# Designing an antibody Fv against a Lar family restriction alleviation protein

Target, a Lar family restriction alleviation protein: MKPMMNDDGLLECPFCGGISAYKDYCHHRSMHNVACGDCGCGTDEWLYEEGAVKSWNTRNGHLYTADDYKQDAVERANGL

Starting Fv, numbered sequentially along each chain: VH: EVQLVESGGVLVKPGGSLKLSCAASGFTFDKYEMSWVRQTPEKRLEWVATILDDGSYQYYTDDVKGRFTVSRDNARNNLFLQMSHLRSEDTGIYYCSRFKPHKGFDFWGRGTTLTVSS VL: DIQMTQSPTSLSVSVGETVTITCRISENVFGYLAWYQQKEGKSPQLLVYAASNLADGVPSRFSGSGSGTQYSLKINSLQSEDFGNYYCQHYFDYPFTFGGGTKVEIK

Predicted structure:
Amino acid sequence: MKPMMNDDGLLECPFCGGISAYKDYCHHRSMHNVACGDCGCGTDEWLYEEGAVKSWNTRNGHLYTADDYKQDAVERANGL
Amino acid sequence: EVQLVESGGVLVKPGGSLKLSCAASGFTFDKYEMSWVRQTPEKRLEWVATILDDGSYQYYTDDVKGRFTVSRDNARNNLFLQMSHLRSEDTGIYYCSRFKPHKGFDFWGRGTTLTVSS
Amino acid sequence: DIQMTQSPTSLSVSVGETVTITCRISENVFGYLAWYQQKEGKSPQLLVYAASNLADGVPSRFSGSGSGTQYSLKINSLQSEDFGNYYCQHYFDYPFTFGGGTKVEIK
């Protein structure tokens, strides 16, 4: 039920389901976004990286954070 | 010494037009984003508009979109605010301010007063 | 729009007292928050940026703190030159918004 989060702290793409999302930066405009490495969809541009990450990681009004995935990290370390 | 000097504020009737100017000195003007912030008679501060350092992009508060245009002349160190369709709610002191994303509005001009009244 | 609720609306205090002004915000602004001082008849001046960094030339009796949705400005041992209006402001996302202000008066 909970979306997958990749090692960069970014959710699976809401359109294609891929886990290749990455943080991007436009040097000309000094703006940040998040984009899917598989299908190319992305957030609008934000003044700060935190805004871009929040925009990408919010699904159905719920913001997912690394805290939502702490138990997954514990299970991985224990071989589950 | 950093200075920002606004001018052009006057009494204007509703529906009127006006252009505000801001003369900048004492810093590298084309390295800063520039903004207009207004203060209402009730002392509330409202961000109005921001223009990028090279003038390539402008951002506006919703209340002024389609009525106000921010612009800059980097050769002459001037910032402008062209206003049209003025309303009584536009009454206030208009400050120009320089903006850096990591420091906010770190320097403000002395302001120019606009009154929109019948 | 991100709502900014500033308290108290006014304070009447004596020189040497310590004051705290609070800014509550409707959503996380990730520390992209500033405090301004405006003395009577003057323009606003930056005191604190990025929640806790003092602007150049600001006396060390001023400090900012907080994170997320709640931030504070503290004035230790208030001086007579510190009376005026104080405003919080976020610059996290457009539109930028300001708190309603706090008037600090000398008792």
């Amino acid at each position: 039920m909970k979306p997958m989060m990749n090692d960069d702290g970014l959710l699976e793409c809401p359109f294609c389901g891929g886990i290749s999302a990455y943080k991007d930066y436009c040097h000309h405009r000094s703006m940040h976004n998040v984009a899917c490495g598989d299908c190319g969809c992305g957030t609008d541009e934000w003044l700060y990286e935190e805004g871009a990450v929040k925009s990408w990681n919010t699904r159905n009004g719920h913001l997912y954070t690394a805290d939502d995935y702490k138990q997954d990290a514990v299970e991985r370390a224990n071989g589950l | 010494e950093v200075q920002l000097v606004e001018s052009g504020g006057v009494l204007v009737k509703p529906g009127g037009s006006l252009k505000l100017s801001c003369a900048a000195s004492g810093f590298t003007f084309d390295k800063y984003e520039m903004s207009w912030v207004r203060q209402t008679p009730e002392k509330r501060l409202e961000w109005v508009a921001t223009i990028l350092d090279d003038g390539s992009y402008q951002y506006y508060t919703d209340d002024v979109k389609g009525r106000f245009t921010v612009s800059r002349d980097n050769a002459r160190n001037n910032l402008f605010l062209q206003m049209s369709h003025l309303r009584s709610e536009d009454t206030g002191i208009y400050y120009c301010s320089r903006f850096k994303p990591h420091k906010g509005f770190d320097f403000w001009g002395r302001g120019t007063t606009l009154t929109v009244s019948s | 729009d991100i709502q900014m609720t500033q308290s108290p609306t006014s304070l009447s205090v004596s020189v040497g007292e310590t004051v705290t002004i609070t800014c509550r915000i409707s959503e996380n602004v990730f520390g992209y928050l500033a405090w301004y001082q405006q003395k009577e008849g003057k323009s606003p001046q930056l005191l604190v940026y990025a929640a806790s960094n003092l602007a150049d030339g600001v006396p060390s009796r001023f400090s900012g703190s907080g994170s997320g949705t709640q931030y504070s400005l503290k004035i230790n041992s208030l001086q007579s030159e510190d009376f005026g209006n104080y405003y919080c402001q976020h610059y996290f996302d457009y539109p930028f918004t300001f708190g309603g202000g706090t008037k600090v008066e000398i008792k």

All structures and outcomes here are computed, and none has been confirmed by experiment.

## Variant 1

What happens when the starting design takes heavy-chain Tyr57Glu and His102Ala with light-chain Tyr94Trp?

Result: The calculation is essentially indifferent, so the starting design remains the working design. Heavy-chain position 57 trades packing against the target's Arg29 for a salt bridge, and Ala102 gives up a marginal contact with target Tyr48. Light-chain Trp94 rests on target Leu47 as tyrosine did. The mutations may each be tolerated, or their effects may cancel.

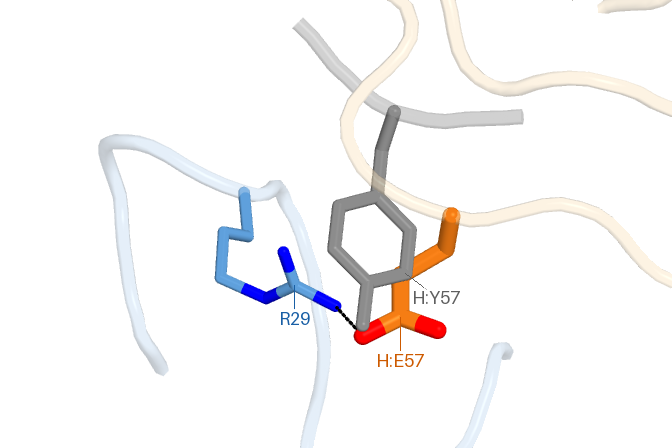
Heavy-chain Tyr57Glu beside target Arg29, with the old side chain gray, the new one orange and the target blue. Each close-up shows one of several predicted models, with close polar atoms joined by dashes; some don't hold up in repeat predictions, and the text doesn't count them.

## Variant 2

How do heavy-chain Tyr59Leu and light-chain Phe92Ile affect the complex?

Result: They are predicted to destabilize it. In the working design, heavy-chain Tyr59 hydrogen-bonds to target Arg29, while light-chain Phe92 lies against target Glu50 and Gly51. Leucine has no hydroxyl and isoleucine no flat ring, so either loss could matter. The variant cannot be placed reliably on the target.

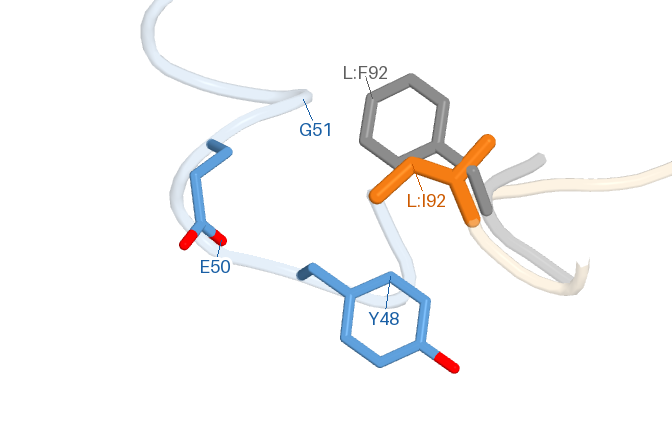
Light-chain Phe92Ile, overlaid on the earlier pose, with target Tyr48, Glu50 and Gly51.

## Variant 3

What follows from light-chain Tyr32Val and Tyr91Ile?

Result: The calculation disfavors the pair. Both light-chain tyrosines pack against target Tyr48. Tyr32 also contacts and hydrogen-bonds to target Glu50, and the backbone of Tyr91 bonds to Tyr48. Shorter, branched side chains probably cannot rebuild this aromatic cluster, though the variant's binding mode is uncertain.

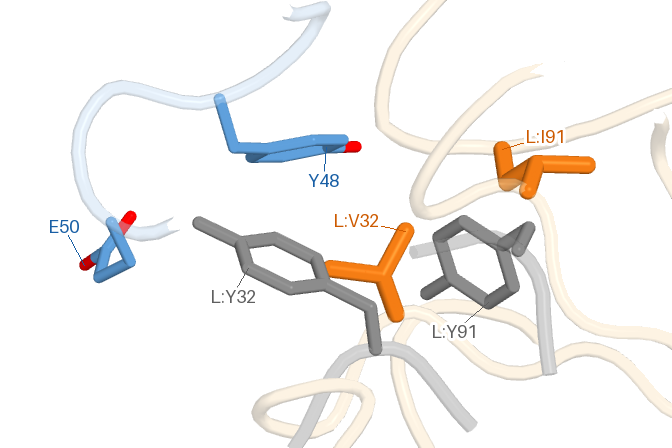
Light-chain Tyr32Val and Tyr91Ile near target Tyr48 and Glu50.

## Variant 4

How does the design fare with light-chain Phe30Gln and Asp93Gly?

Result: This variant is disfavored by the calculation. Light-chain Phe30 ordinarily covers target Glu50, and Asp93 leans on target Trp46. Glutamine offers less nonpolar surface, while glycine removes a side chain and may loosen CDR-L3. No dependable pose emerges to test either explanation.

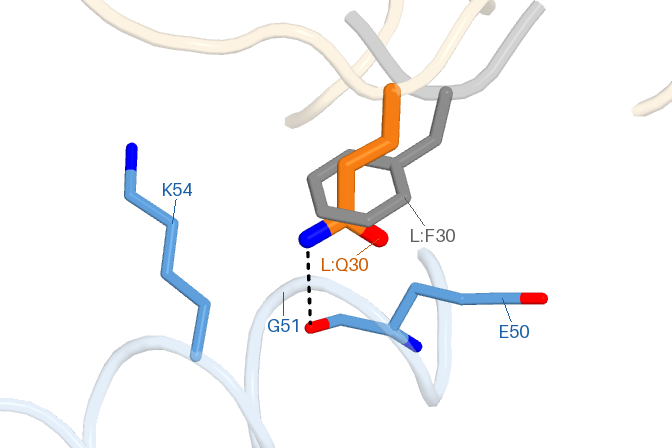
Light-chain Phe30Gln with target Glu50, Gly51 and Lys54.

## Variant 5

What is the effect of light-chain Phe30Lys and Tyr91Met?

Result: The complex is predicted to be destabilized. Lysine could in principle pair with target Glu50, but the modelled pose is too uncertain to show this. The mutations remove the rings lying against target Glu50 and Tyr48, and flexible chains may fill those spaces poorly.

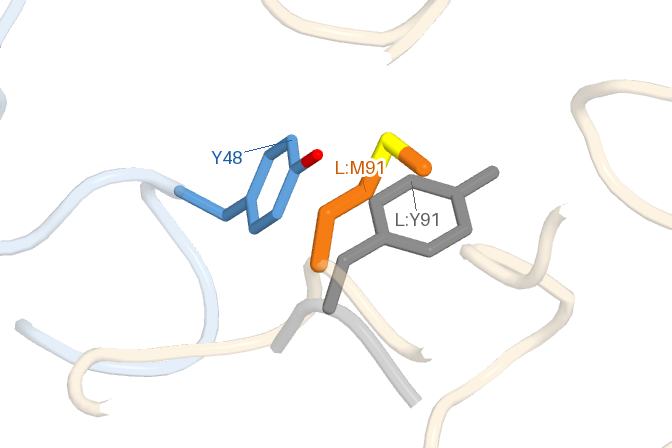
Light-chain Tyr91Met beside target Tyr48.

## Variant 6

What if light-chain Phe30Gln is paired with Phe92Met?

Result: The calculation disfavors this combination. Both original phenylalanines sit on the target helix around Glu50, and without them the Fv finds no convincing placement. Methionine is still hydrophobic, so shape may matter at light-chain position 92, although Gln30 could equally be responsible.

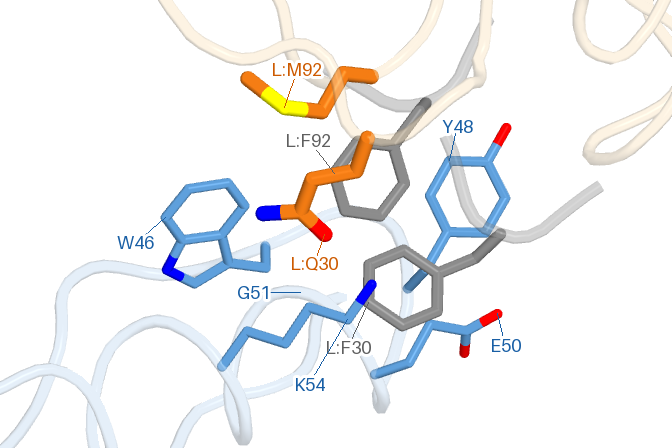
Light-chain Phe92Met and Phe30Gln with target Trp46, Tyr48, Glu50, Gly51 and Lys54.

## Variant 7

What comes of heavy-chain Pro101Gly with light-chain Val29Ile and Phe30Leu?

Result: The trio is predicted to stabilize the complex and becomes the working design. Light-chain Leu30 keeps the contact with target Glu50 and also reaches Lys54, while position 29 makes no lasting target contact before or after. Heavy-chain Gly101 loses proline's packing and backbone hydrogen bond to target Tyr48, and light-chain Glu27 loses its salt bridge to target Lys54.

Elsewhere, heavy-chain Leu52 now meets target Ser30, Tyr57 reaches target His28, and Ser56 hydrogen-bonds to the His28 backbone. This suggests that the Fv settles into a better fit, though no single mutation can be credited.

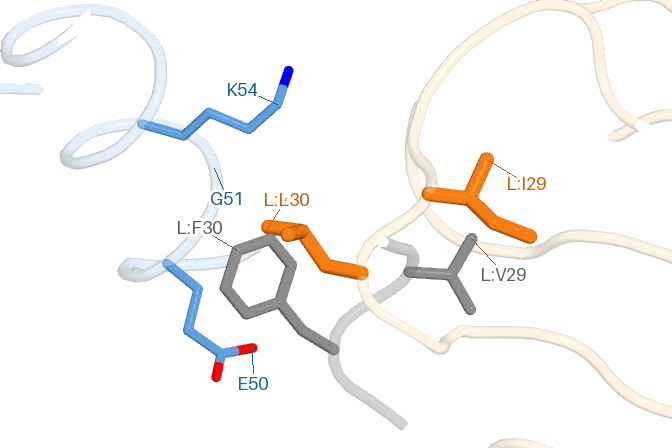
Light-chain Phe30Leu and Val29Ile near target Glu50, Gly51 and Lys54.

## Variant 8

How does the working design respond to heavy-chain Tyr57Leu with light-chain Asp93Leu and Tyr94Trp?

Result: The calculation strongly disfavors them. The replaced residues contact target His28 and Arg29 (heavy-chain Tyr57), Trp46 (light-chain Asp93) and Leu47 (light-chain Tyr94), and their substitutes yield no trustworthy pose. Trp94 appeared in Variant 1 without a net penalty, so suspicion falls more on the leucines, which discard polar groups.

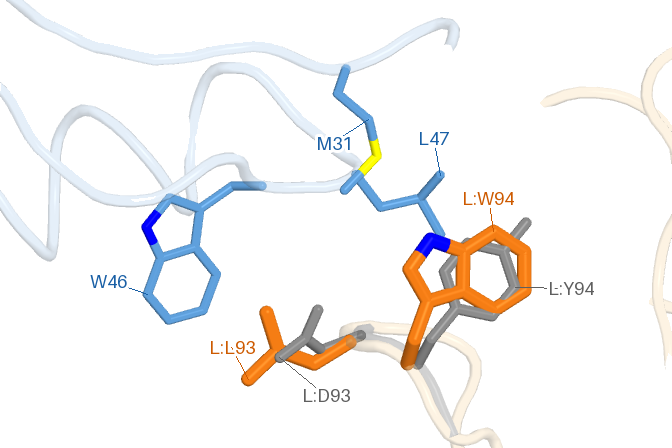
Light-chain Asp93Leu and Tyr94Trp, overlaid on the earlier pose, with target Met31, Trp46 and Leu47.

## Variant 9

What do light-chain Phe92Ile and Phe96Tyr do together?

Result: They are predicted to destabilize the complex greatly, leaving its geometry unresolved. In the working design, light-chain Phe92 spans target Trp46 and Gly51, and Phe96 touches Leu47. Glycine's lack of a side chain lets a flat ring lie close to the helix, which isoleucine may not imitate. Tyr96 may also push a hydroxyl into a nonpolar contact.

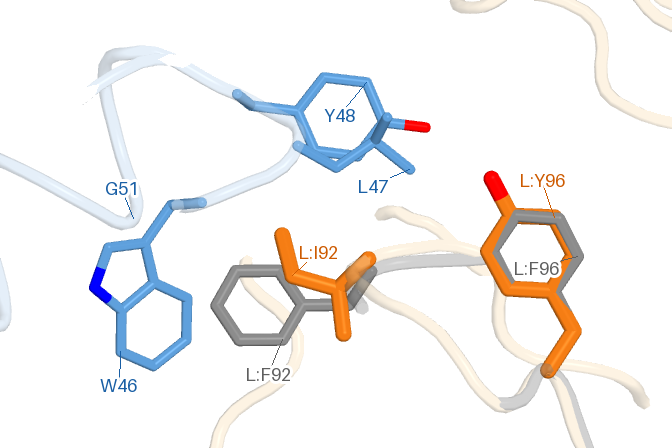
Light-chain Phe92Ile and Phe96Tyr, overlaid on the earlier pose, with target Trp46, Leu47, Tyr48 and Gly51.

## Variant 10

What happens with heavy-chain Lys100Asp and His102Glu in CDR-H3?

Result: The calculation favors the pair, and both are carried into the working design. Heavy-chain His102 had come to pack against target Tyr48, yet neither new residue holds a steady target contact, so the contacts do not explain the gain. The more negative loop might adopt a different shape or alter longer-range electrostatics.

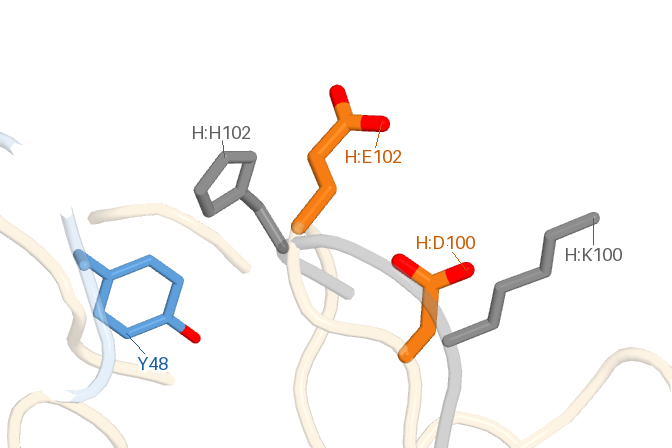
Heavy-chain His102Glu and Lys100Asp near target Tyr48.

## Variant 11

How do heavy-chain Tyr57Ala and light-chain Tyr32Arg and Phe92Leu fare?

Result: A large destabilization is predicted. Rings vanish from three sites: against target His28 and Arg29, against Tyr48 and Glu50, and against Trp46 and Gly51. Light-chain Arg32 could complement Glu50, but no reliable pose supports that pairing. The combined loss of packing is a plausible cause.

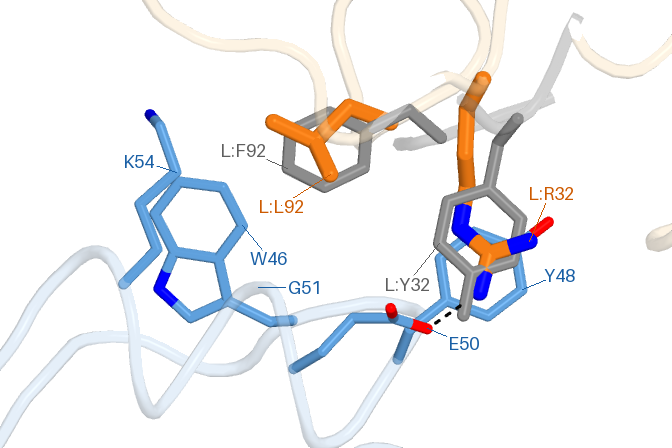
Light-chain Phe92Leu and Tyr32Arg with target Trp46, Tyr48, Glu50, Gly51 and Lys54.

## Variant 12

What is the outcome of heavy-chain Tyr59Phe with light-chain Leu30Glu?

Result: The pair is heavily disfavored by the calculation. In the working design, heavy-chain Tyr59 packs against target Met31 and hydrogen-bonds to the Arg29 backbone, a bond phenylalanine's ring cannot make. Light-chain Glu30 replaces the leucine lying on target Glu50 and Lys54, where repulsion from Glu50 may outweigh attraction to Lys54. With the pose in doubt, both reasons remain inferences.

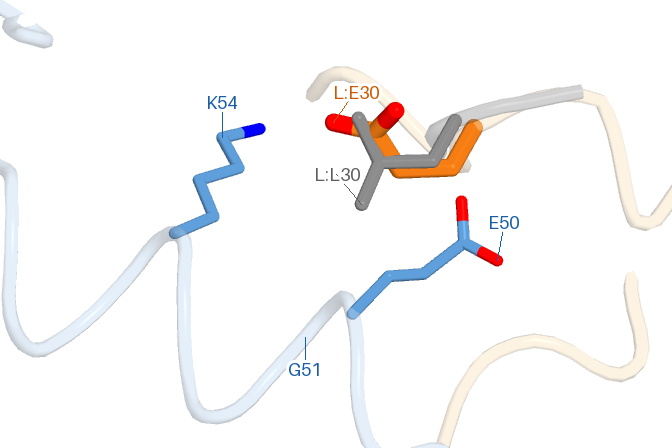
Light-chain Leu30Glu with target Glu50, Gly51 and Lys54.

## Variant 13

What changes with heavy-chain Asp54Asn and light-chain Asp93Asn?

Result: The complex is predicted to be stabilized, and the working design adopts both mutations. Light-chain Asn93 still packs against target Trp46 and adds hydrogen bonds to the backbone of Glu45 and Leu47. An amide can both donate and accept hydrogen bonds, whereas charged aspartate only accepts. Neighboring Tyr94 also gains contact with target Met31. Heavy-chain position 54 has no steady target contact in either form, making Asn93 the likelier contributor, though it is not tested alone.

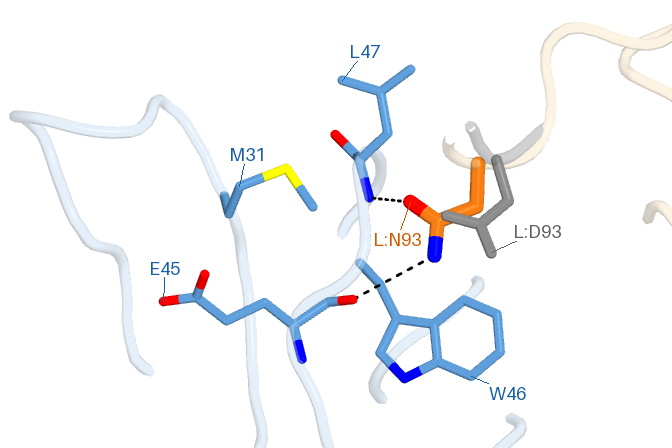
Light-chain Asp93Asn with target Met31, Glu45, Trp46 and Leu47.

## Variant 14

What do heavy-chain Lys31Glu and Phe105Leu bring?

Result: The calculation sees little difference, and the working design is retained. Neither position engages the target steadily before or after mutation. Light-chain Tyr91 exchanges its backbone hydrogen bond to target Tyr48 for packing against it, apparently a roughly even trade.

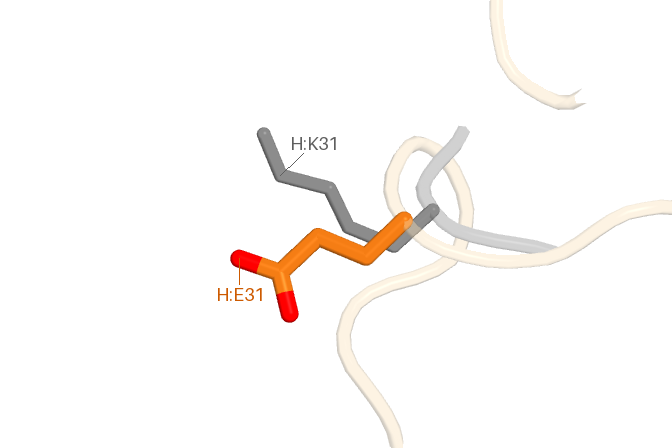
Heavy-chain Lys31Glu, with no target residue close enough to draw.

## Variant 15

How do heavy-chain Ser56Tyr and Tyr57Gln in CDR-H2 affect the design?

Result: They are disfavored by the calculation. Heavy-chain Tyr56 only grazes target His28, losing serine's hydrogen bond to its backbone. Gln57 still lies against target Arg29 but no longer contacts His28. The weaker predicted hold on this target loop probably explains the decline.

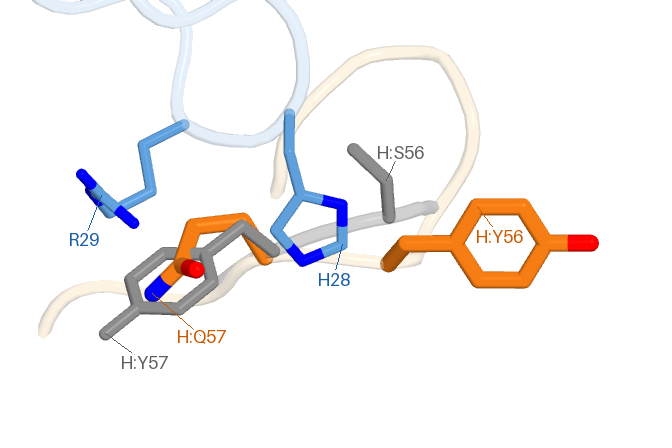
Heavy-chain Tyr57Gln and Ser56Tyr beside target His28 and Arg29.

## Variant 16

What results from heavy-chain Tyr59Leu with light-chain Tyr32Lys?

Result: The pair is predicted to destabilize the complex. Heavy-chain Leu59 loses both the bond to the target's Arg29 backbone and the packing on Met31, while Tyr57 slips off target His28. Light-chain Lys32 stays against target Tyr48 but, despite its positive charge, loses tyrosine's packing and hydrogen bond with Glu50. Opposite charge alone seems a poor substitute for a well-placed ring and hydroxyl.

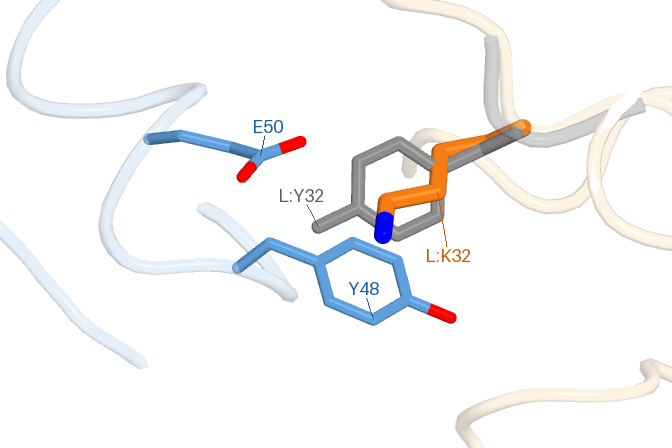
Light-chain Tyr32Lys near target Tyr48 and Glu50.

## The final design

The best design is Variant 13, carrying heavy-chain Asp54Asn, Lys100Asp, Pro101Gly and His102Glu with light-chain Val29Ile, Phe30Leu and Asp93Asn. The calculation favors it strongly over the start, though confidence in its interface is only moderate.

Final sequence: VH: EVQLVESGGVLVKPGGSLKLSCAASGFTFDKYEMSWVRQTPEKRLEWVATILDNGSYQYYTDDVKGRFTVSRDNARNNLFLQMSHLRSEDTGIYYCSRFDGEKGFDFWGRGTTLTVSS VL: DIQMTQSPTSLSVSVGETVTITCRISENILGYLAWYQQKEGKSPQLLVYAASNLADGVPSRFSGSGSGTQYSLKINSLQSEDFGNYYCQHYFNYPFTFGGGTKVEIK

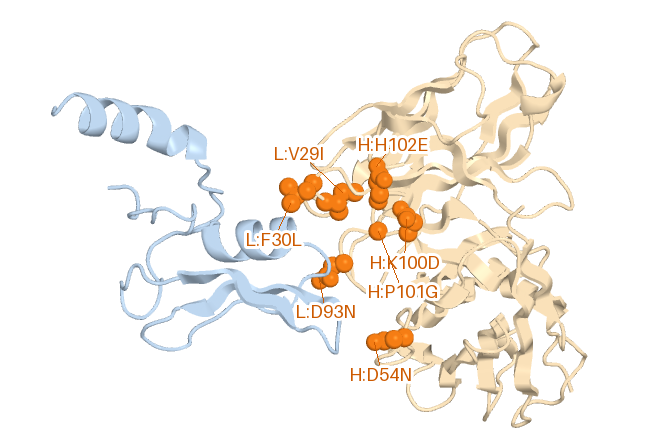
The final complex, with the target pale blue, the binder pale orange and the mutated side chains as orange spheres.

## What this target wants

Because mutations were tested in groups, preferences at single positions are inferred.

Along target residues Glu45 to Lys54, the predictions favor light-chain aromatics: Tyr32 on Tyr48 and Glu50, Phe92 on Trp46 and Gly51, and Tyr94 and Phe96 on Leu47. Light-chain Tyr91 and heavy-chain Gly101 hydrogen-bond to Tyr48 through their backbones in the final model. Light-chain position 30 suits a nonpolar leucine across Glu50 and Lys54, and position 93 suits an asparagine that bonds to the target backbone.

Along target residues His28 to Met31, the predictions favor heavy-chain Ser56 and Tyr59, whose hydroxyls can bond to the backbone, supported by packing from Leu52 and Tyr57. Acidic residues at heavy-chain positions 100 and 102 are favored together, for unclear reasons.

The predictions argue against replacing light-chain Tyr32, Tyr91 or Phe92 with nonaromatic residues, putting polar or charged side chains at light-chain position 30, and removing the hydroxyl at heavy-chain position 59. Charges placed to complement target Arg29, Glu50 or Lys54 bring no predicted gain in the combinations tried.